# A nanobody against Acinetobacter lanii acylphosphatase

Target, acylphosphatase from Acinetobacter lanii: MPNRTMKLRIEGRVQGVGFRHWMLKQASKLSLKGYVKNIADGGVEAVISGEDHAIHEMLKKCLIGPLRAKVKNLNPVELRAHNVVFADFQILR

Starting binder, a nanobody (VHH): QVQLQESGGGLVQAGGSLRLSCAASGNTDDIFYMGWYRQAPGKERELVAGINVNGVPNYADSVKGRFTISRDNAKNTVYLQMNSLKPEDTAVYYCAVKSFGSSSSPLVYRYWGQGTQVTVSS

The predicted pose of the binder on its target:
């Protein structure tokens, strides 16, 4: 199955709660590549790339997040015309 | 496949109230977000309020304190209580849901209702 790529904008109490480190651990377990970073409005932006089932499992996990998070909304958008292959999953600044 | 049935729109004077309802039917097991969007003539469709599967609401700044979203999980129905209505709230209001797909389909589906008109007169 070809890899698919999803971009997420995660809204809620999601900064300062260990979200990015938590997501790195989940992505490693699911063999997902991409990145996660905090954004200026208080949310989290992420890109996840991999097999469909791994993407769906990550989306379900992100609805909850780590224990201290309060996720209000995911805004997943599939990226289709993408030629860049991610080598790993990174926390970006 | 998800079908959405909106109700509760109409004409109301400024300061008045309306309650919108949206019932979802069909394949509702994978719905993870339900909400209301609105579109005034000549403007882009914008989020008004949404509520996730855990009951956590989200509101546009322009409606905070005036509108309340709620959900009846047993009926797969979302409600929008709109109080202190202003002429600026005049728009077509659309119910929308987000649902997970399967591995052989889009990863996320979005479904839209047909829209219900809300008109607030002075």
């Amino acid at each position: 199955m070809p890899n698919r790529t999803m971009k997420l904008r995660i809204e809620g109490r999601v900064q300062g709660v260990g979200f990015r480190h938590w997501m790195l651990k989940q992505a490693s377990k699911l063999s997902l590549k991409g990145y996660v970073k905090n954004i200026a409005d208080g949310g989290v932006e992420a890109v996840i790339s991999g097999e469909d089932h791994a993407i769906h499992e990550m989306l379900k996990k992100c609805l909850i997040g780590p224990l201290r998070a309060k996720v209000k909304n995911l805004n997943p958008v599939e990226l289709r015309a993408h030629n860049v292959v991610f080598a790993d999953f990174q926390i970006l600044r | 496949q998800v079908q959405l049935q909106e109700s509760g729109g109409g004409l109301v004077q400024a300061g008045g109230s309306l309650r919108l309802s949206c019932a979802a039917s069909g394949n509702t097991d994978d719905i993870f977000y339900m909400g209301w969007y609105r579109q005034a003539p000549g403007k882009e469709r914008e989020l008004v309020a949404g509520i996730n599967v855990n009951g956590v609401p989200n509101y546009a700044d322009s409606v905070k304190g005036r509108f309340t979203i709620s959900r009846d999980n047993a009926k797969n129905t979302v409600y929008l209580q709109m109080n202190s209505l202003k002429p600026e709230d005049t728009a077509v209001y659309y119910c929308a849901v987000k649902s997970f797909g399967s591995s052989s389909s889009p990863l996320v589906y979005r479904y839209w209702g047909q829209g219900t008109q809300v008109t607030v007169s002075s």

The site on the target combines a helical face, from D52 to I64, with neighbouring strands that include R4, M6 and the stretch from K70 to E78. The binder's CDR3 lies along the helix and reaches the strands, CDR2 meets K70 to K72, and CDR1 touches L63 and N73. Numbering is sequential along each chain and follows no antibody scheme.

All structures and outcomes here reflect how a prediction model sees the interface, and none comes from an experiment. Each variant is built on and compared with the reference, the best design so far, which is initially the starting binder.

## CDR2 and the target's strands

With N58D, the modelled interface improves greatly. The binder's N58 only grazes target E11, K72 and N73, whereas aspartate packs against K72 and forms a salt bridge with it. That pairing apparently outweighs the like charge of nearby target E11. CDR3 adjusts too, bringing binder F100 onto target L74 and the backbone of binder S102 into a hydrogen bond with target H56. This variant becomes the reference.

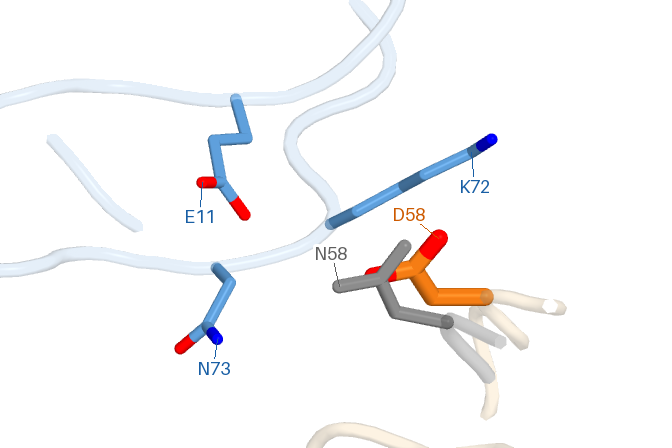
N58D beside target E11, K72 and N73, with the old side chain gray, the new one orange and target residues blue. Only one of the repeated predictions is pictured each time, with dashes for its possible hydrogen bonds; only those that persist from model to model count as bonds in the text.

D58T+S104G makes the modelled interface deteriorate sharply. Neutral threonine gives up the salt bridge and hardly reaches target K72, while CDR3 position 104 stays marginal to the site. The lost charge pair is the likelier cause, though glycine may also loosen the loop. The reference stands.

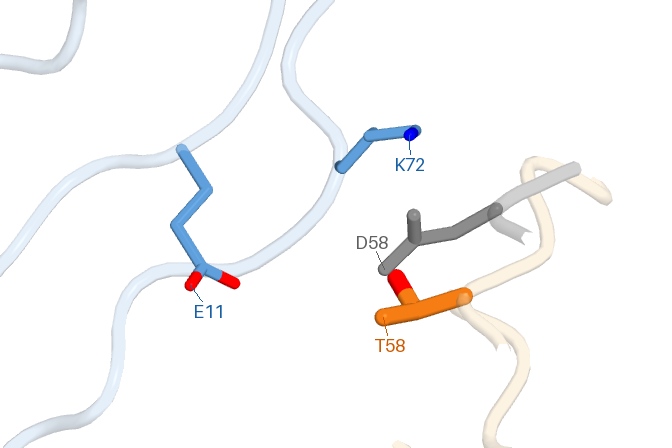
D58T with target E11 and K72.

## CDR3 along the helix

Under P57D+S103H, the modelled interface deteriorates. CDR2 position 57 only brushes target K72 with either side chain, so this aspartate finds no salt bridge. In CDR3, S103 packs on target H53 and H56 and makes a backbone-to-backbone hydrogen bond with H53. Histidine keeps only the H53 packing. Either edit could be responsible, and both are dropped.

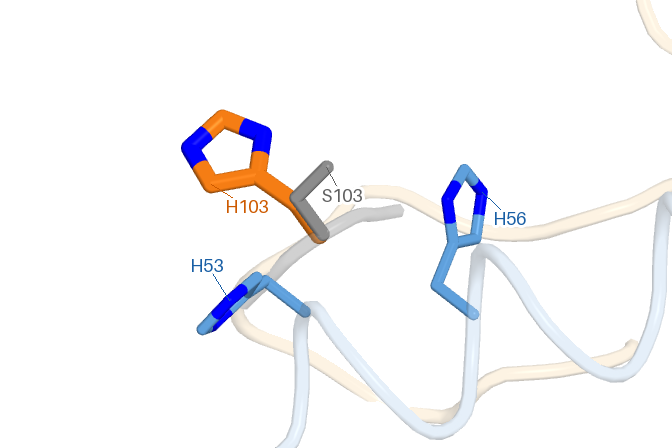
S103H with target H53 and H56.

S103N+V108W causes a large deterioration of the modelled interface. In the reference, binder S103 rests on the helix and V108 on target P76, but the variant cannot be placed with confidence. Tryptophan may be too bulky here, although no new contacts are available to test that idea. Neither edit is kept.

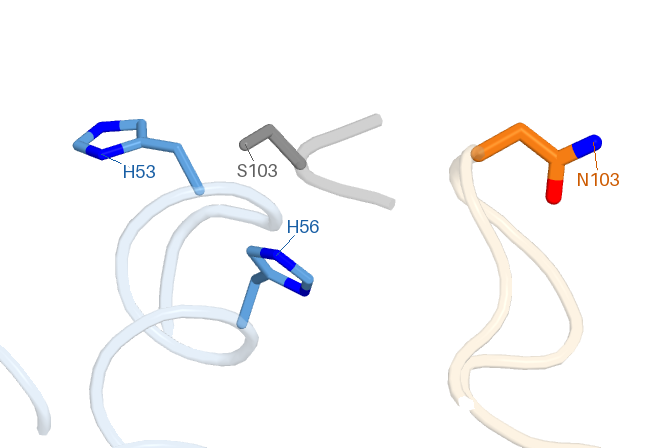
S103N near target H53 and H56, with the variant laid onto the reference's pose.

The modelled interface improves with L107H. The binder's leucine packs on target M6 and E78. Histidine stays against E78 and hydrogen bonds to target R4. A ring that can both pack and hydrogen bond plausibly suits this charged patch better than a purely greasy side chain. The edit joins the reference.

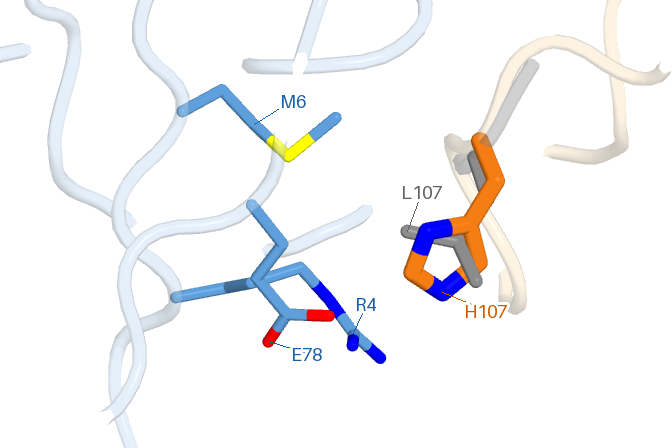
L107H among target R4, M6 and E78.

F100V+S104Y makes the modelled interface much worse. The binder's F100 covers target L59, L63, L74 and K60, a largely hydrophobic patch bridging helix and strand. Valine probably cannot span it, but the variant has no reliable pose, and the tyrosine at peripheral position 104 could share the blame. The reference is unchanged.

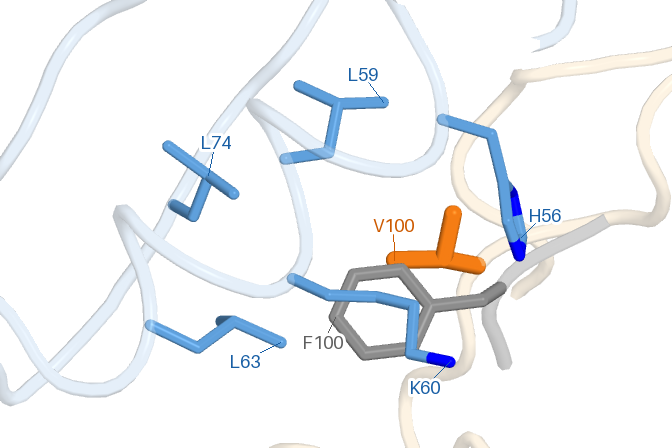
F100V with target H56, L59, K60, L63 and L74.

For N54W+P106N, the modelled interface deteriorates severely. CDR2's N54 only skims target L63 and I64, while CDR3's P106 nestles against target R4, D52, I55 and H56. Where the replacements sit is uncertain. Losing the well-packed proline is a plausible cause, as is the added bulk of tryptophan. Both edits are discarded.

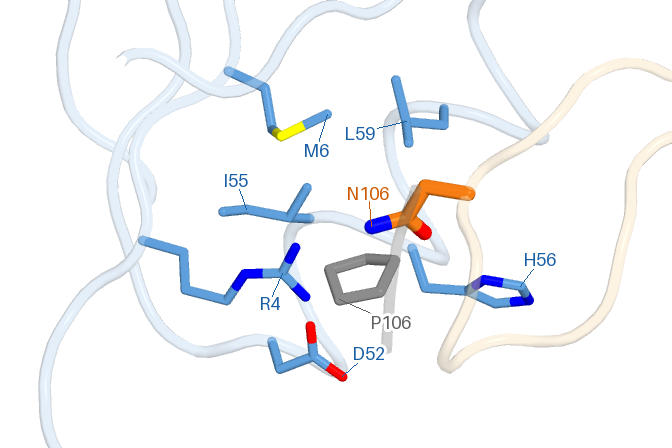
P106N with target R4, M6, D52, I55, H56 and L59.

## CDR1 and CDR3 around the helix

D30Q+S103R improves the modelled interface. CDR1's D30 has no stable partner, whereas the longer glutamine hydrogen bonds to target K60. Arginine at binder position 103 preserves the backbone bond and packing with target H53, packs on H56 and reaches E57 to form a salt bridge. Both edits add polar contacts along the helix, so the credit cannot be divided. They enter the reference together.

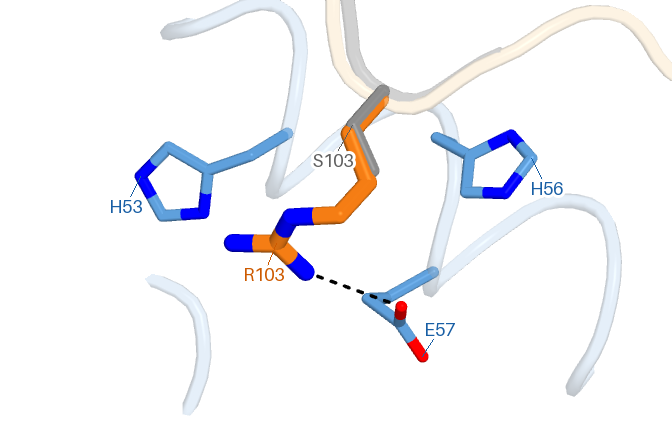
S103R with target H53, H56 and E57.

After P106V, the modelled interface deteriorates markedly. Like proline, valine packs on target R4, D52 and I55, but it exchanges H56 for M6. Farther away, binder Q30 loses its bond to target K60, and binder K98 its bond to the backbone of target L74, despite new contacts elsewhere. These distant shifts suggest that proline's ring sets the shape of CDR3 as well as filling space. Proline stays.

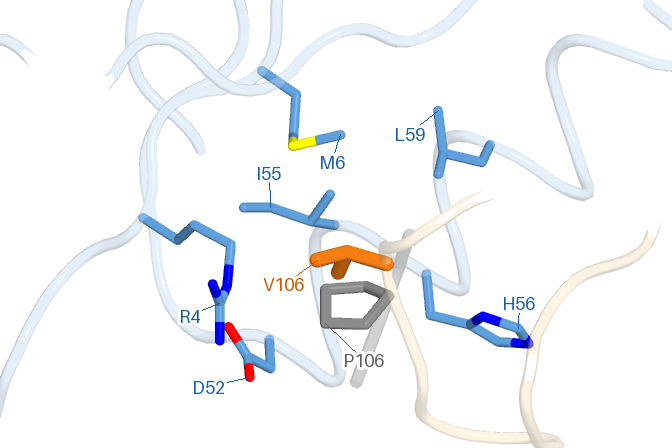
P106V with target R4, M6, D52, I55, H56 and L59.

R103L+P106N also brings a steep deterioration in the modelled interface, and no dependable pose emerges. Leucine cannot reproduce arginine's salt bridge to target E57, and asparagine lacks the ring that sits against target I55 and H56. Either loss might be enough, and neither edit is retained.

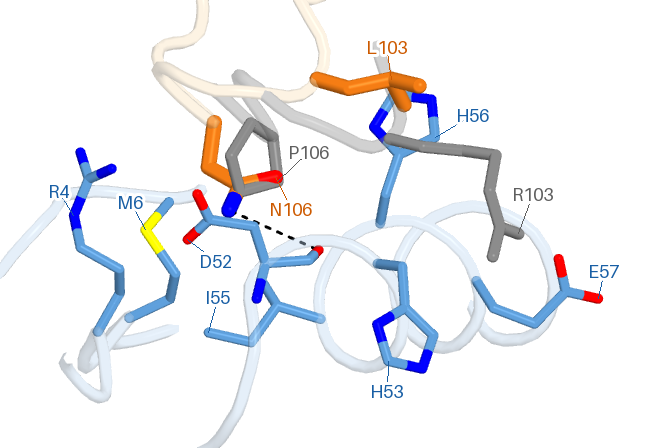
R103L+P106N with target R4, M6, D52, H53, I55, H56 and E57.

S102T leaves the modelled interface essentially unchanged. Both binder residues hydrogen bond to target H56 through their backbone, which probably explains why an extra methyl group matters little. The reference keeps serine.

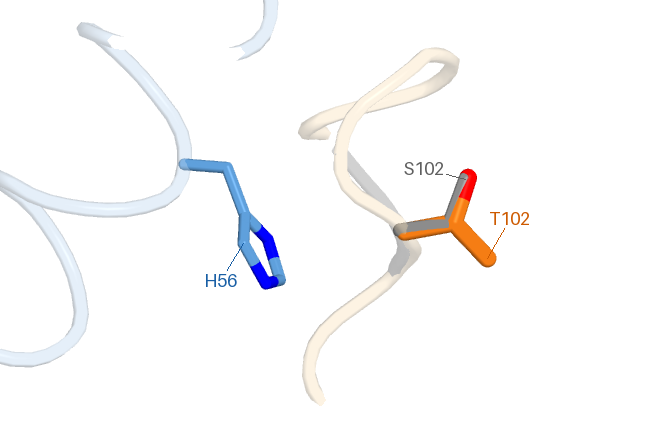
S102T beside target H56.

With F32I, the modelled interface deteriorates substantially. CDR1's phenylalanine packs on target L63 and L74, but isoleucine reaches only L63. Binder F100 also slips off L63, and the bonds from binder Q30 to target K60 and binder K98 to target L74 disappear. Hydrophobicity alone seems insufficient: the broad ring may help hold neighbouring contacts in place. F32 is retained.

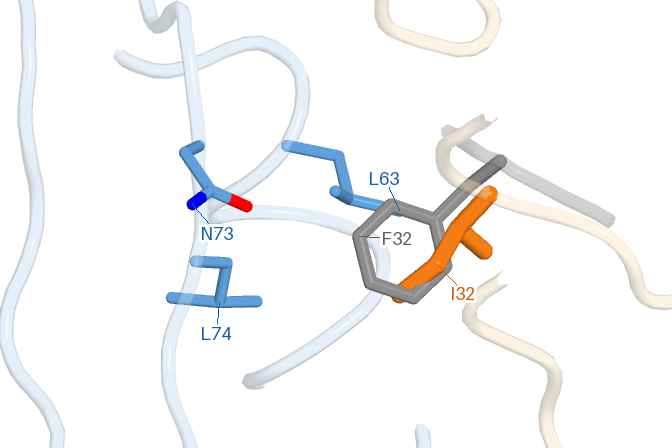
F32I with target L63, N73 and L74.

The modelled interface deteriorates heavily under S102E+S104D. Binder position 102 loses its backbone bond to target H56 and finds no lasting replacement. The aspartate at 104 moves onto target H53, while binder R103 loses its backbone bond there. Added negative charge near target D52 and E57 may push the loop out of register. The pair is dropped.

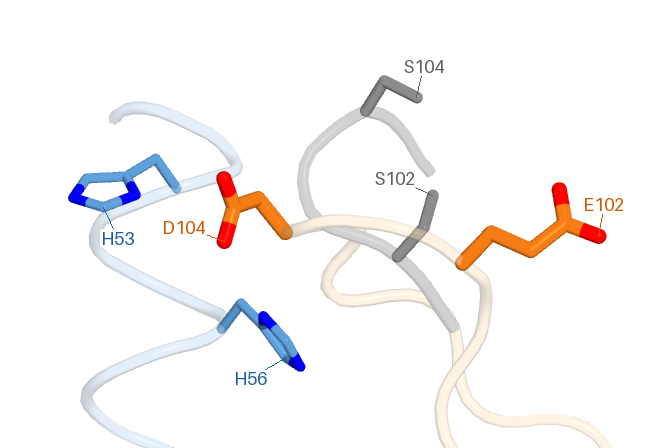
S102E+S104D near target H53 and H56, with the old binder laid onto the new pose.

## The strand contacts and the adjoining CDR3 loop

D58E makes the modelled interface deteriorate. Glutamate still packs on target K72 and remains near the like-charged E11, but it trades the K72 salt bridge for a hydrogen bond to target N73. Since the charge is unchanged, aspartate's shorter reach appears to be what aligns the pair. D58 remains.

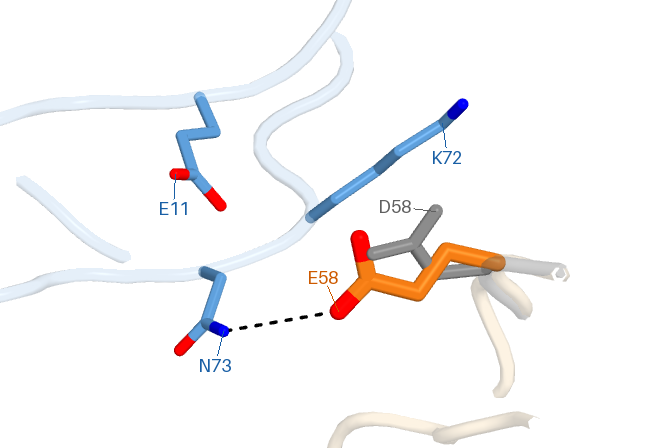
D58E with target E11, K72 and N73.

On making S104Y+P106E, the modelled interface deteriorates greatly. The binder's S104 contributes little contact, but P106 is closely packed, and the variant's placement is unresolved. Glutamate would remove the ring and put negative charge near target D52, while tyrosine could add strain of its own. Neither is adopted.

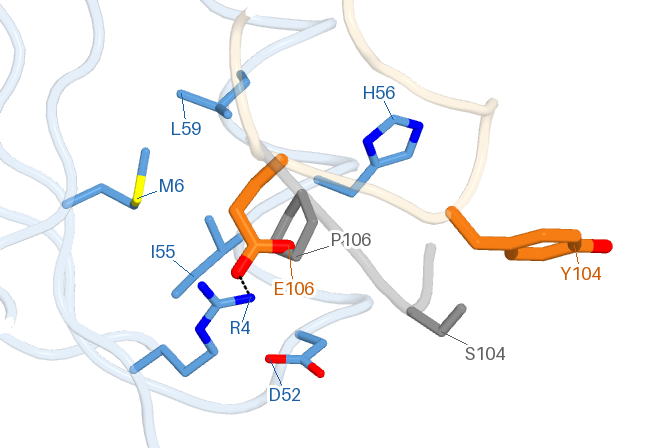
S104Y+P106E with target R4, M6, D52, I55, H56 and L59.

K98Q produces a large deterioration in the modelled interface. This CDR3 lysine hydrogen bonds to target N73, N75 and the backbone of L74. With glutamine, the complex no longer settles into a confident arrangement. The shorter, neutral amide presumably cannot replace a charged amino group that donates in several directions. Lysine stays in the reference.

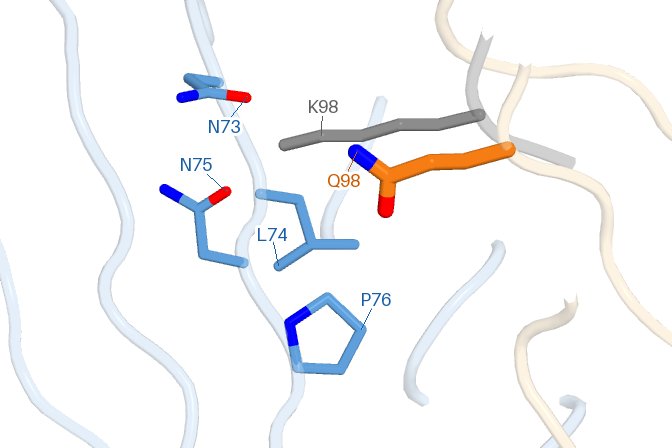
K98Q with target N73, L74, N75 and P76.

With Y33L+N52T, the modelled interface improves. CDR1's leucine packs on target N73, as tyrosine does. In CDR2, threonine gives up asparagine's hydrogen bonds to the backbone of target V71 and K72 and packs on K72 instead. Binder D58 also ends up clear of target E11. Reduced repulsion may help, but the contacts do not fully explain the gain or assign it to one edit. Both are carried forward.

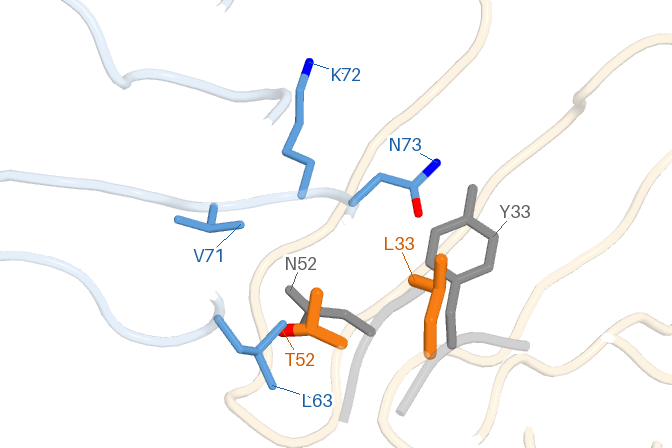
Y33L+N52T with target L63, V71, K72 and N73.

The modelled interface holds about level with S102Y+V108I. Isoleucine extends the binder's packing from target P76 to L59 and L74. Meanwhile, tyrosine has no consistent contact, and binder R103 leaves target H53 and H56 as binder S104 and S105 take up helix contacts. Gains and losses may cancel, and the reference stands.

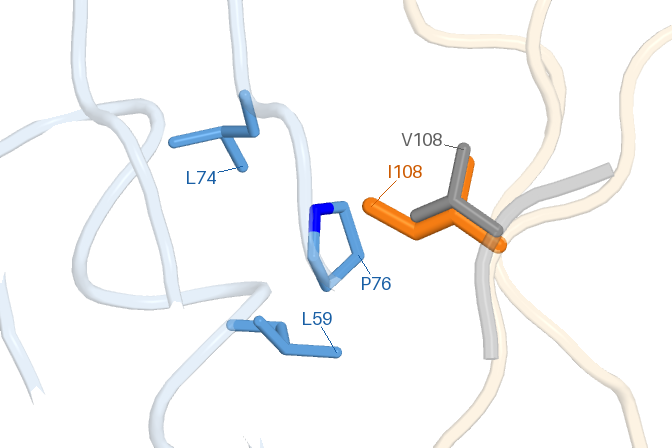
V108I with target L59, L74 and P76.

S104T makes no appreciable difference to the modelled interface. Either binder side chain scarcely meets target R4 and D52, so this conservative swap has little to gain or disturb. Serine is kept.

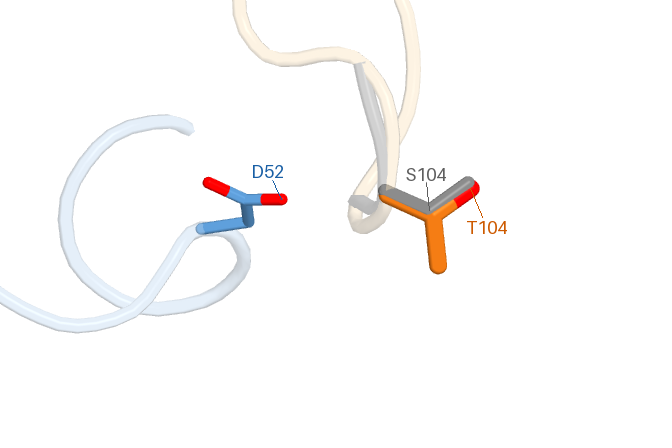
S104T near target D52.

## The whole interface

The best design overall carries D30Q+Y33L+N52T+N58D+S103R+L107H. Its modelled interface is greatly improved over the start and is predicted with confidence.

Final sequence: QVQLQESGGGLVQAGGSLRLSCAASGNTDQIFLMGWYRQAPGKERELVAGITVNGVPDYADSVKGRFTISRDNAKNTVYLQMNSLKPEDTAVYYCAVKSFGSRSSPHVYRYWGQGTQVTVSS

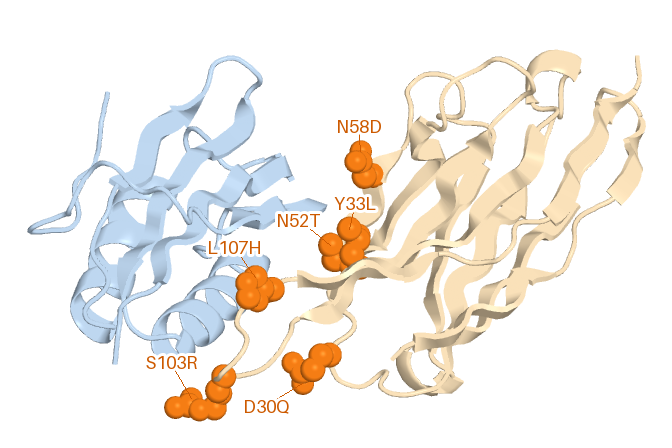
The final complex, with the target pale blue, the binder pale orange and side chains that differ from the start as orange spheres.

The predictions favor an aromatic centre, with binder F32 and F100 covering target L63 and L74. The evidence is direct for F32, while F100 was changed only alongside another edit. Along the strand, they favor lysine at binder position 98 for target N73 to N75, and aspartate at 58 for target K72. Leucine at 33 and threonine at 52 are favored as a pair.

Along the helix, the models prefer proline at binder position 106, and glutamine at 30 together with arginine at 103, reaching target K60 and E57 respectively. Position 107 suits histidine, which in the final model packs on target M6 and hydrogen bonds to E78. Threonine is tolerated at 102 or 104, and valine or isoleucine appears compatible with 108.

The predictions argue against shrinking the aromatic residues, replacing P106, neutralizing K98, lengthening D58 or placing acidic residues together at 102 and 104. At the positions that carry this interface, matching charge or hydrophobicity appears to need the matching reach and shape as well.